Q: The target is a lipocalin-like domain-containing protein.

Target sequence: MKRSLCLITIFMLIAIGCSKPETRLIGKWKSPTVQGFVAEFNKDNTGFTSTVVPGHAGKIAAEMNKLPFKWTISKDGKIKINEDKAEYFGKLAGNTLELEVNGATVVLEKAK

Starting minibinder: GYVERSIRLVTPVPVKSGTIYVDKTFEYELPANFEELSPEERERELRKAIRKVGQDIVRLYARVAFANQ

The predicted pose of the binder on its target:
């Protein structure tokens, strides 16, 4: 008899979660300084990074220029990324995404 | 079987202070009968063989570009 009330409660909890860090992370992110560098985060916890590489190396990179990954994010905005056999970390701070990749800090901004 | 191949690339990386040229050799493998394959089969095998090379190039380019921004 009270099952409808349970469903409404569950729906309310889902609606409250709409401002979660993962909602802010999902989408396309671009580097303001490294031309053509993009990271995309998908709702299904997958994503990829890509870039345009000039010259003959760019022709080879264009065949496999997207680096697929899986990700999680904590409530404090810390991001863990698994790319092939590697593990990378990042942080979401407002409209800025910081990634730590092989000793380099990558700062990205949300794309339109 | 497979045979090993290598490719040496000089990658220009535009950075704030100019262009950094990264000279690096990458290795990949092809089937021993690659030249006997059809054009479609050669394309498929080449895409498989250079997949990791392309990924490594993207990682190298990004590392150099971001370290020197």
């Amino acid at each position: 008899m009270k099952r409808s009330l349970c469903l409404i409660t569950i729906f309310m909890l889902i609606a409250i979660g709409c401002s979660k860090p993962e909602t802010r992370l999902i989408g396309k992110w671009k580097s303001p300084t490294v031309q053509g560098f993009v990271a995309e985060f998908n709702k299904d916890n997958t994503g990829f990074t890509s870039t345009v590489v000039p010259g003959h190396a760019g022709k080879i990179a264009a065949e496999m220029n997207k680096l697929p990954f899986k990700w999680t994010i904590s409530k404090d905005g810390k991001i863990k990324i698994n790319e092939d056999k590697a593990e990378y970390f990042g942080k979401l701070a407002g409209n800025t995404l910081e990634l730590e990749v092989n000793g380099a800090t990558v700062v990205l901004e949300k794309a339109k | 079987g497979y045979v090993e191949r290598s490719i040496r690339l000089v990658t220009p990386v535009p950075v704030k202070s100019g262009t950094i040229y990264v000279d690096k050799t990458f290795e990949y493998e092809l089937p021993a009968n690659f030249e006997e394959l059809s054009p479609e089969e050669r394309e498929r095998e080449l895409r498989k063989a250079i997949r990791k090379v392309g990924q490594d190039i993207v990682r190298l380019y990004a590392r150099v570009a971001f370290a020197n921004q």

A: All structures and outcomes here are computed predictions, not laboratory measurements.

Q: The first trial changes the binder's tyrosine 61 to methionine. From the helix, Tyr61 rests against the target's Val53 and Pro54. What happens?

A: The variant is predicted to bind far worse, with no reliable placement on the target. Flexible methionine probably cannot replace the ring's broad face against this loop.

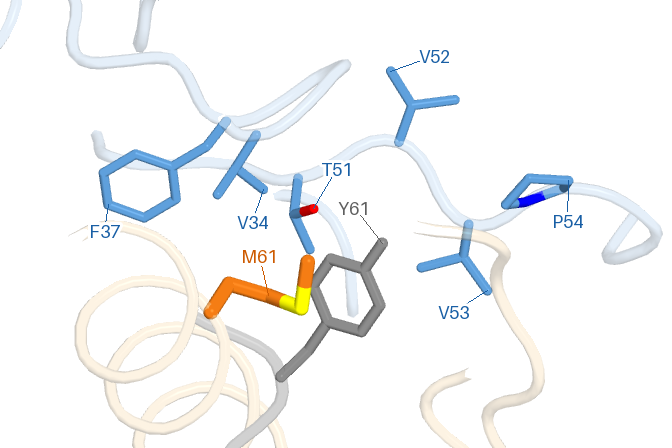
Tyrosine 61 to methionine, with the old side chain gray, the new one orange, and target residues including Val53 and Pro54 blue. Throughout, dashed lines are the polar contacts of just the one model drawn; some don't hold up in repeat predictions, and the text doesn't count them.

Q: What about valine 58 to leucine, where the helix meets the target's Leu67?

A: It comes out far behind in the prediction, and its position on the target is uncertain. Leucine branches farther from the backbone, a shape that may fit poorly here.

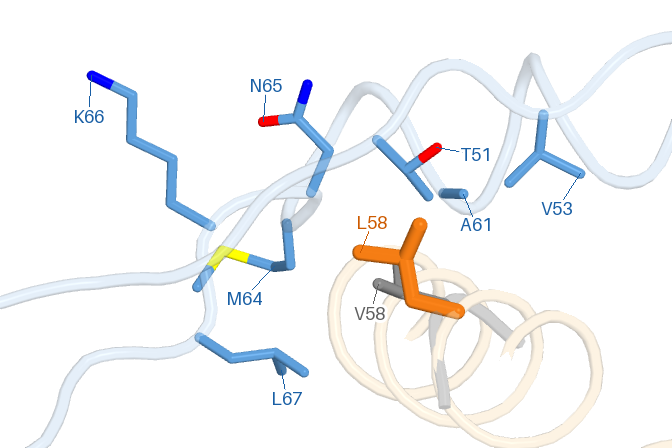
Valine 58 to leucine, overlaid on the parent's pose near target Thr51, Met64 and Leu67.

Q: And valine 58 to alanine, at that same contact?

A: Predicted binding is about unchanged, so valine stays. Alanine only grazes the target's Thr51 and Leu67, suggesting that close packing here is dispensable.

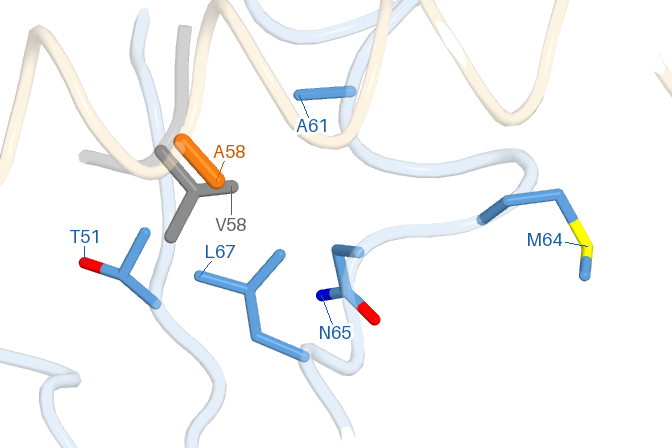
Valine 58 to alanine, beside target Thr51 and Leu67.

Q: The helix's Ile50 brushes the target's Ile60. How does isoleucine 50 to leucine fare?

A: It comes out roughly level with the parent sequence and is not kept. Leucine makes no lasting target contact, but there was probably little to lose.

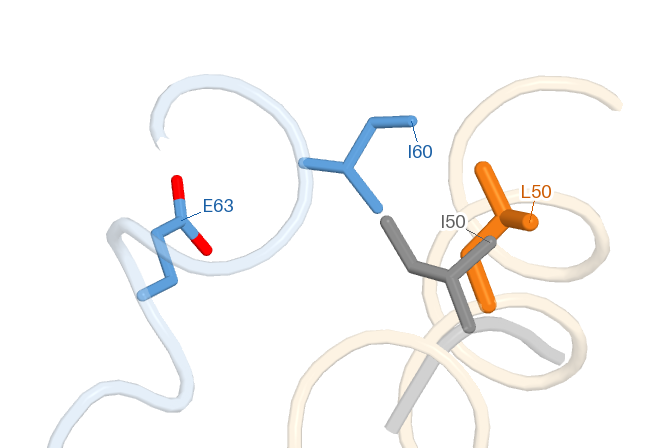
Isoleucine 50 to leucine, with target Ile60 and Glu63.

Q: What of glutamine 55 to glutamate? This helix residue lies against the target's Leu67.

A: Binding is predicted to be worse, and no dependable bound arrangement emerges. A negative charge may be unwelcome here, though no contacts confirm that.

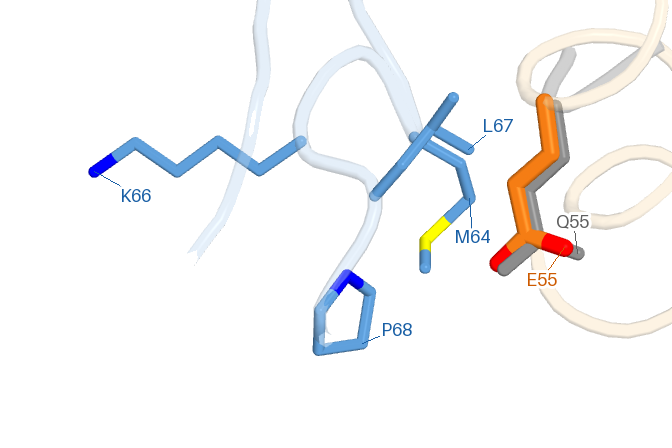
Glutamine 55 to glutamate, overlaid on the parent's pose near target Met64, Lys66 and Leu67.

Q: Near the helix's end, Ala65 touches the target's Val34. What does alanine 65 to threonine do?

A: It falls behind in the prediction, without a clear docking position. The larger, partly polar side chain may suit this hydrophobic contact less well than a methyl group.

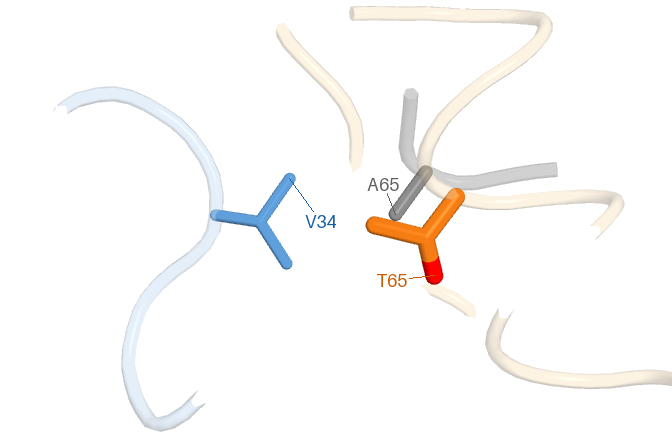
Alanine 65 to threonine, beside target Val34.

Q: The helix's Ile57 sits among the target's Val53, Ala57, Ile60 and Ala61. What about isoleucine 57 to phenylalanine?

A: The prediction hardly moves, so isoleucine remains. The ring keeps only target Val53 and Ala57. Meanwhile, binder Thr11 trades target Ala57 for Val53 and a hydrogen bond to Pro54's backbone, which may compensate.

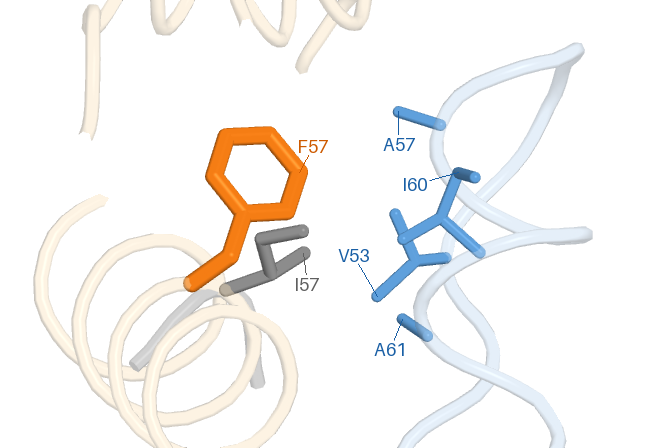
Isoleucine 57 to phenylalanine, among target Val53, Ala57, Ile60 and Ala61.

Q: How does isoleucine 50 to arginine do, at that light contact with the target's Ile60?

A: It is predicted to bind better and becomes the parent sequence. Arg50 only skims the target's Ile60 and Glu63. Since leucine made no difference, attraction to the negative Glu63 is a plausible reason, although no salt bridge appears.

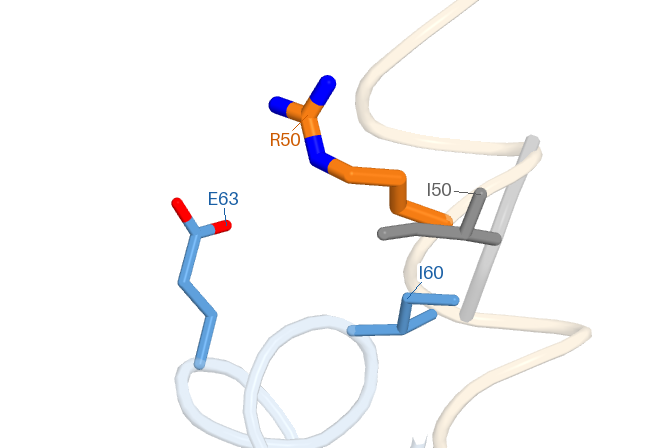
Isoleucine 50 to arginine, with target Ile60 and Glu63.

Q: In this parent, Val58 meets the target's Asn65 and Leu67. What about valine 58 to isoleucine?

A: The prediction is about even, and valine stays. Isoleucine holds those contacts and adds target Ala61. It weighs the same as leucine but branches like valine, so shape seems to matter more than size.

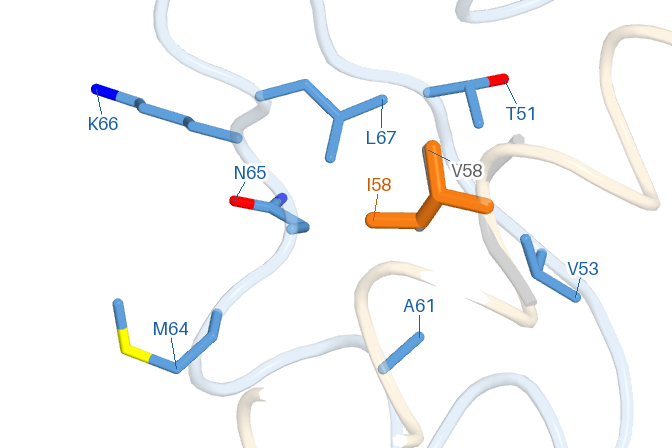
Valine 58 to isoleucine, near target Ala61, Asn65 and Leu67.

Q: The helix's Phe66 nestles against the target's Ser31, Val34, Phe37 and Val106. What follows from phenylalanine 66 to leucine?

A: The design comes out behind in the prediction. Leucine retains the hydrophobic partners but loses Ser31. Binder Pro12 also leaves target Pro54, and binder Gln69 swaps a hydrogen bond to target Thr105's backbone for contact with Thr33 and Val34. The aromatic ring probably fills this patch more fully.

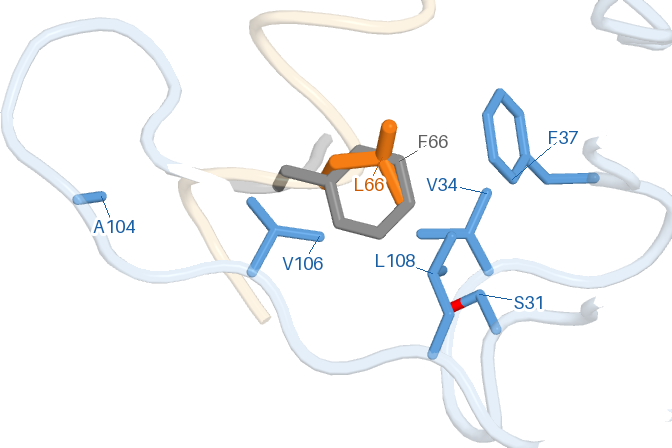
Phenylalanine 66 to leucine, among target Ser31, Val34, Phe37 and Val106.

Q: And alanine 62 to arginine? This helix position just reaches the target's Phe37.

A: This mutation comes out far ahead in the prediction and joins Arg50 in the parent sequence. Arg62 lies against the target's Phe37 and Thr51, hydrogen-bonds to Thr49 and forms a salt bridge with Glu83. Its long stem and charged tip likely suit this mixed surface. Binder Gln55, Val58 and Arg59 leave target Leu67, and Gln55 gains a hydrogen bond to target Asp84.

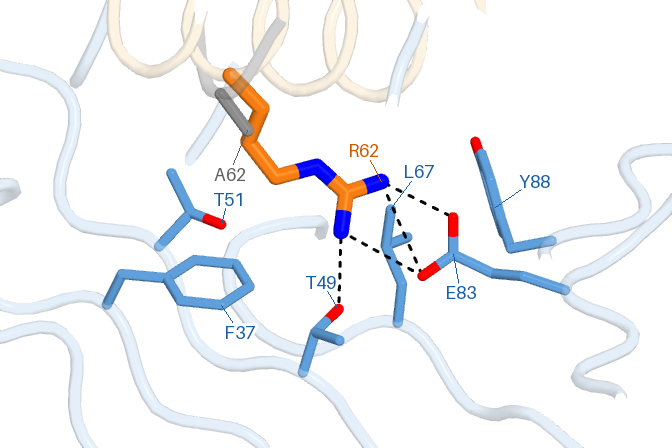
Alanine 62 to arginine, near target Phe37, Thr49, Thr51 and Glu83.

Q: This trial pairs leucine 9 to valine with proline 12 to glutamate, in the binder's first strand. Leu9 contacts the target's Ile60, and Pro12 the target's Pro54. What results?

A: Predicted binding improves, and both mutations carry forward. Val9 touches target Ala57 as well as Ile60, Glu12 only brushes Pro54, and binder Ile57 loses target Val53. Valine's preference for strands may help, but neither mutation can be credited alone.

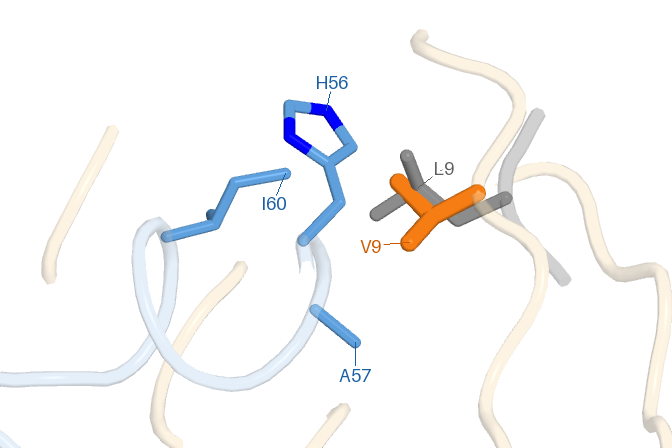
Leucine 9 to valine, with target His56, Ala57 and Ile60.

Q: The helix's Arg59 forms a salt bridge with the target's Glu83 and hydrogen-bonds to its backbone. What about arginine 59 to asparagine?

A: It is predicted to bind about as well and is not adopted. Asn59 merely grazes target Asn102. Binder Arg62 also pairs with Glu83, perhaps making Arg59's bridge redundant.

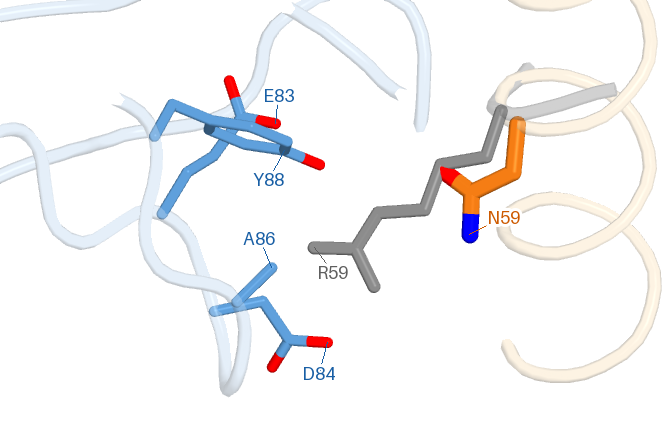
Arginine 59 to asparagine, near target Glu83, Asp84 and Tyr88.

Q: What about glycine 54 to isoleucine with tyrosine 61 to phenylalanine? The helix's Gly54 lightly touches target Ile60, Ala61 and Met64. Binder Tyr61 now contacts target Thr51, Val53 and Pro54 and hydrogen-bonds to Val52's backbone.

A: The pair lands far behind in the prediction. Ile54 presses against Ala61 and Met64, while Phe61 keeps Val53 and Pro54 but loses Thr51 and the hydrogen bond. Binder Val9, Thr11 and Arg47 also lose contacts. Added bulk, the missing hydroxyl or both could be responsible.

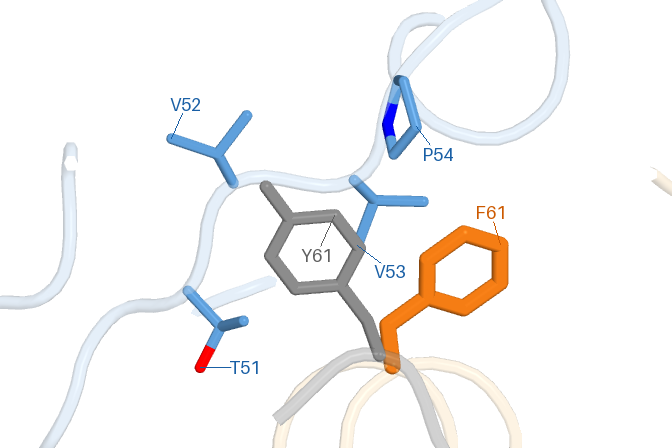
Tyrosine 61 to phenylalanine, beside target Thr51, Val52, Val53 and Pro54.

Q: Binder Arg62 currently engages the target's Phe37, Thr49, Tyr88 and Glu83. What does arginine 62 to alanine do?

A: The reversal is predicted to bind far worse, so arginine stays. Alanine makes only faint contact with target Phe37 and Thr51, supporting the idea that arginine's reach and polar bonds anchor this region.

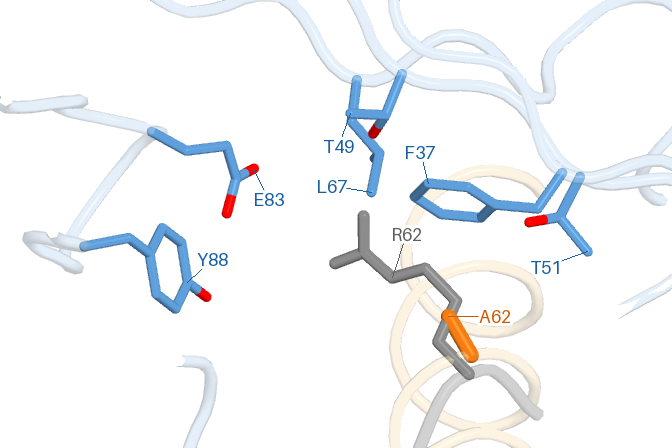
Arginine 62 to alanine, near target Phe37, Thr49, Glu83 and Tyr88.

Q: Its helix neighbour Arg63 skims the target's Asn102. How does arginine 63 to leucine fare?

A: It comes out far behind in the prediction and is dropped. Leucine sits more closely against Asn102, yet binder Pro14 loses target Pro54, and binder Arg47 loses its salt bridge with target Glu63. The local contact does not explain these distant losses.

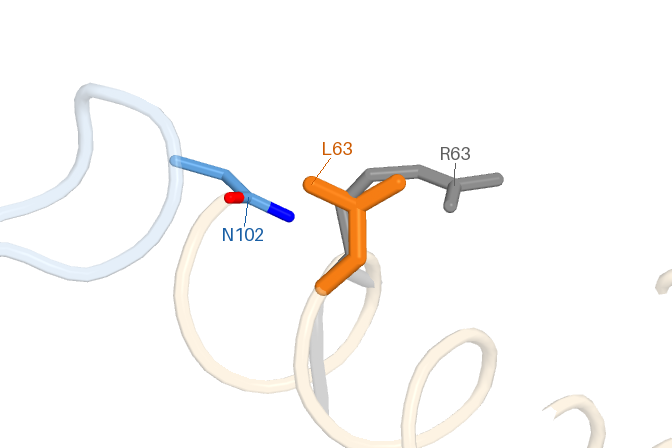
Arginine 63 to leucine, beside target Asn102.

Q: Which design is best overall?

A: The one combining leucine 9 to valine, proline 12 to glutamate, isoleucine 50 to arginine and alanine 62 to arginine. It is predicted to bind far better than the start, with a confidently modelled interface.

Its sequence: GYVERSIRVVTEVPVKSGTIYVDKTFEYELPANFEELSPEERERELRKARRKVGQDIVRLYRRVAFANQ

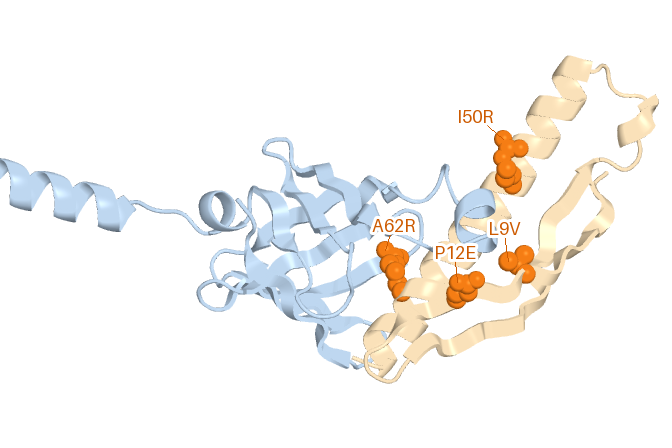
The final complex, with the target pale blue, the binder pale orange and the mutated side chains as orange spheres.

Q: What does this target want from a binder?

A: The predictions favor a helix that combines hydrophobic packing with positive charge near the target's acidic residues. The clearest preference is arginine at binder position 62, reaching target Glu83, Thr49 and Tyr88. Arginine also helps at 50, near target Glu63, which pairs with binder Arg47.

They favor aromatic rings too: tyrosine at 61 against the target's Thr51 to Pro54, and phenylalanine at 66 against its Val34, Phe37 and Val106. Binder position 57 accepts isoleucine or phenylalanine, 58 accepts alanine, valine or isoleucine, and 59 can do without its charge. On the strand, Val9 and Glu12 are favored as a pair.

In the binder, the predictions argue against leucine at 58, 63 or 66, methionine at 61, alanine at 62, glutamate at 55, threonine at 65, and isoleucine at 54 combined with phenylalanine at 61.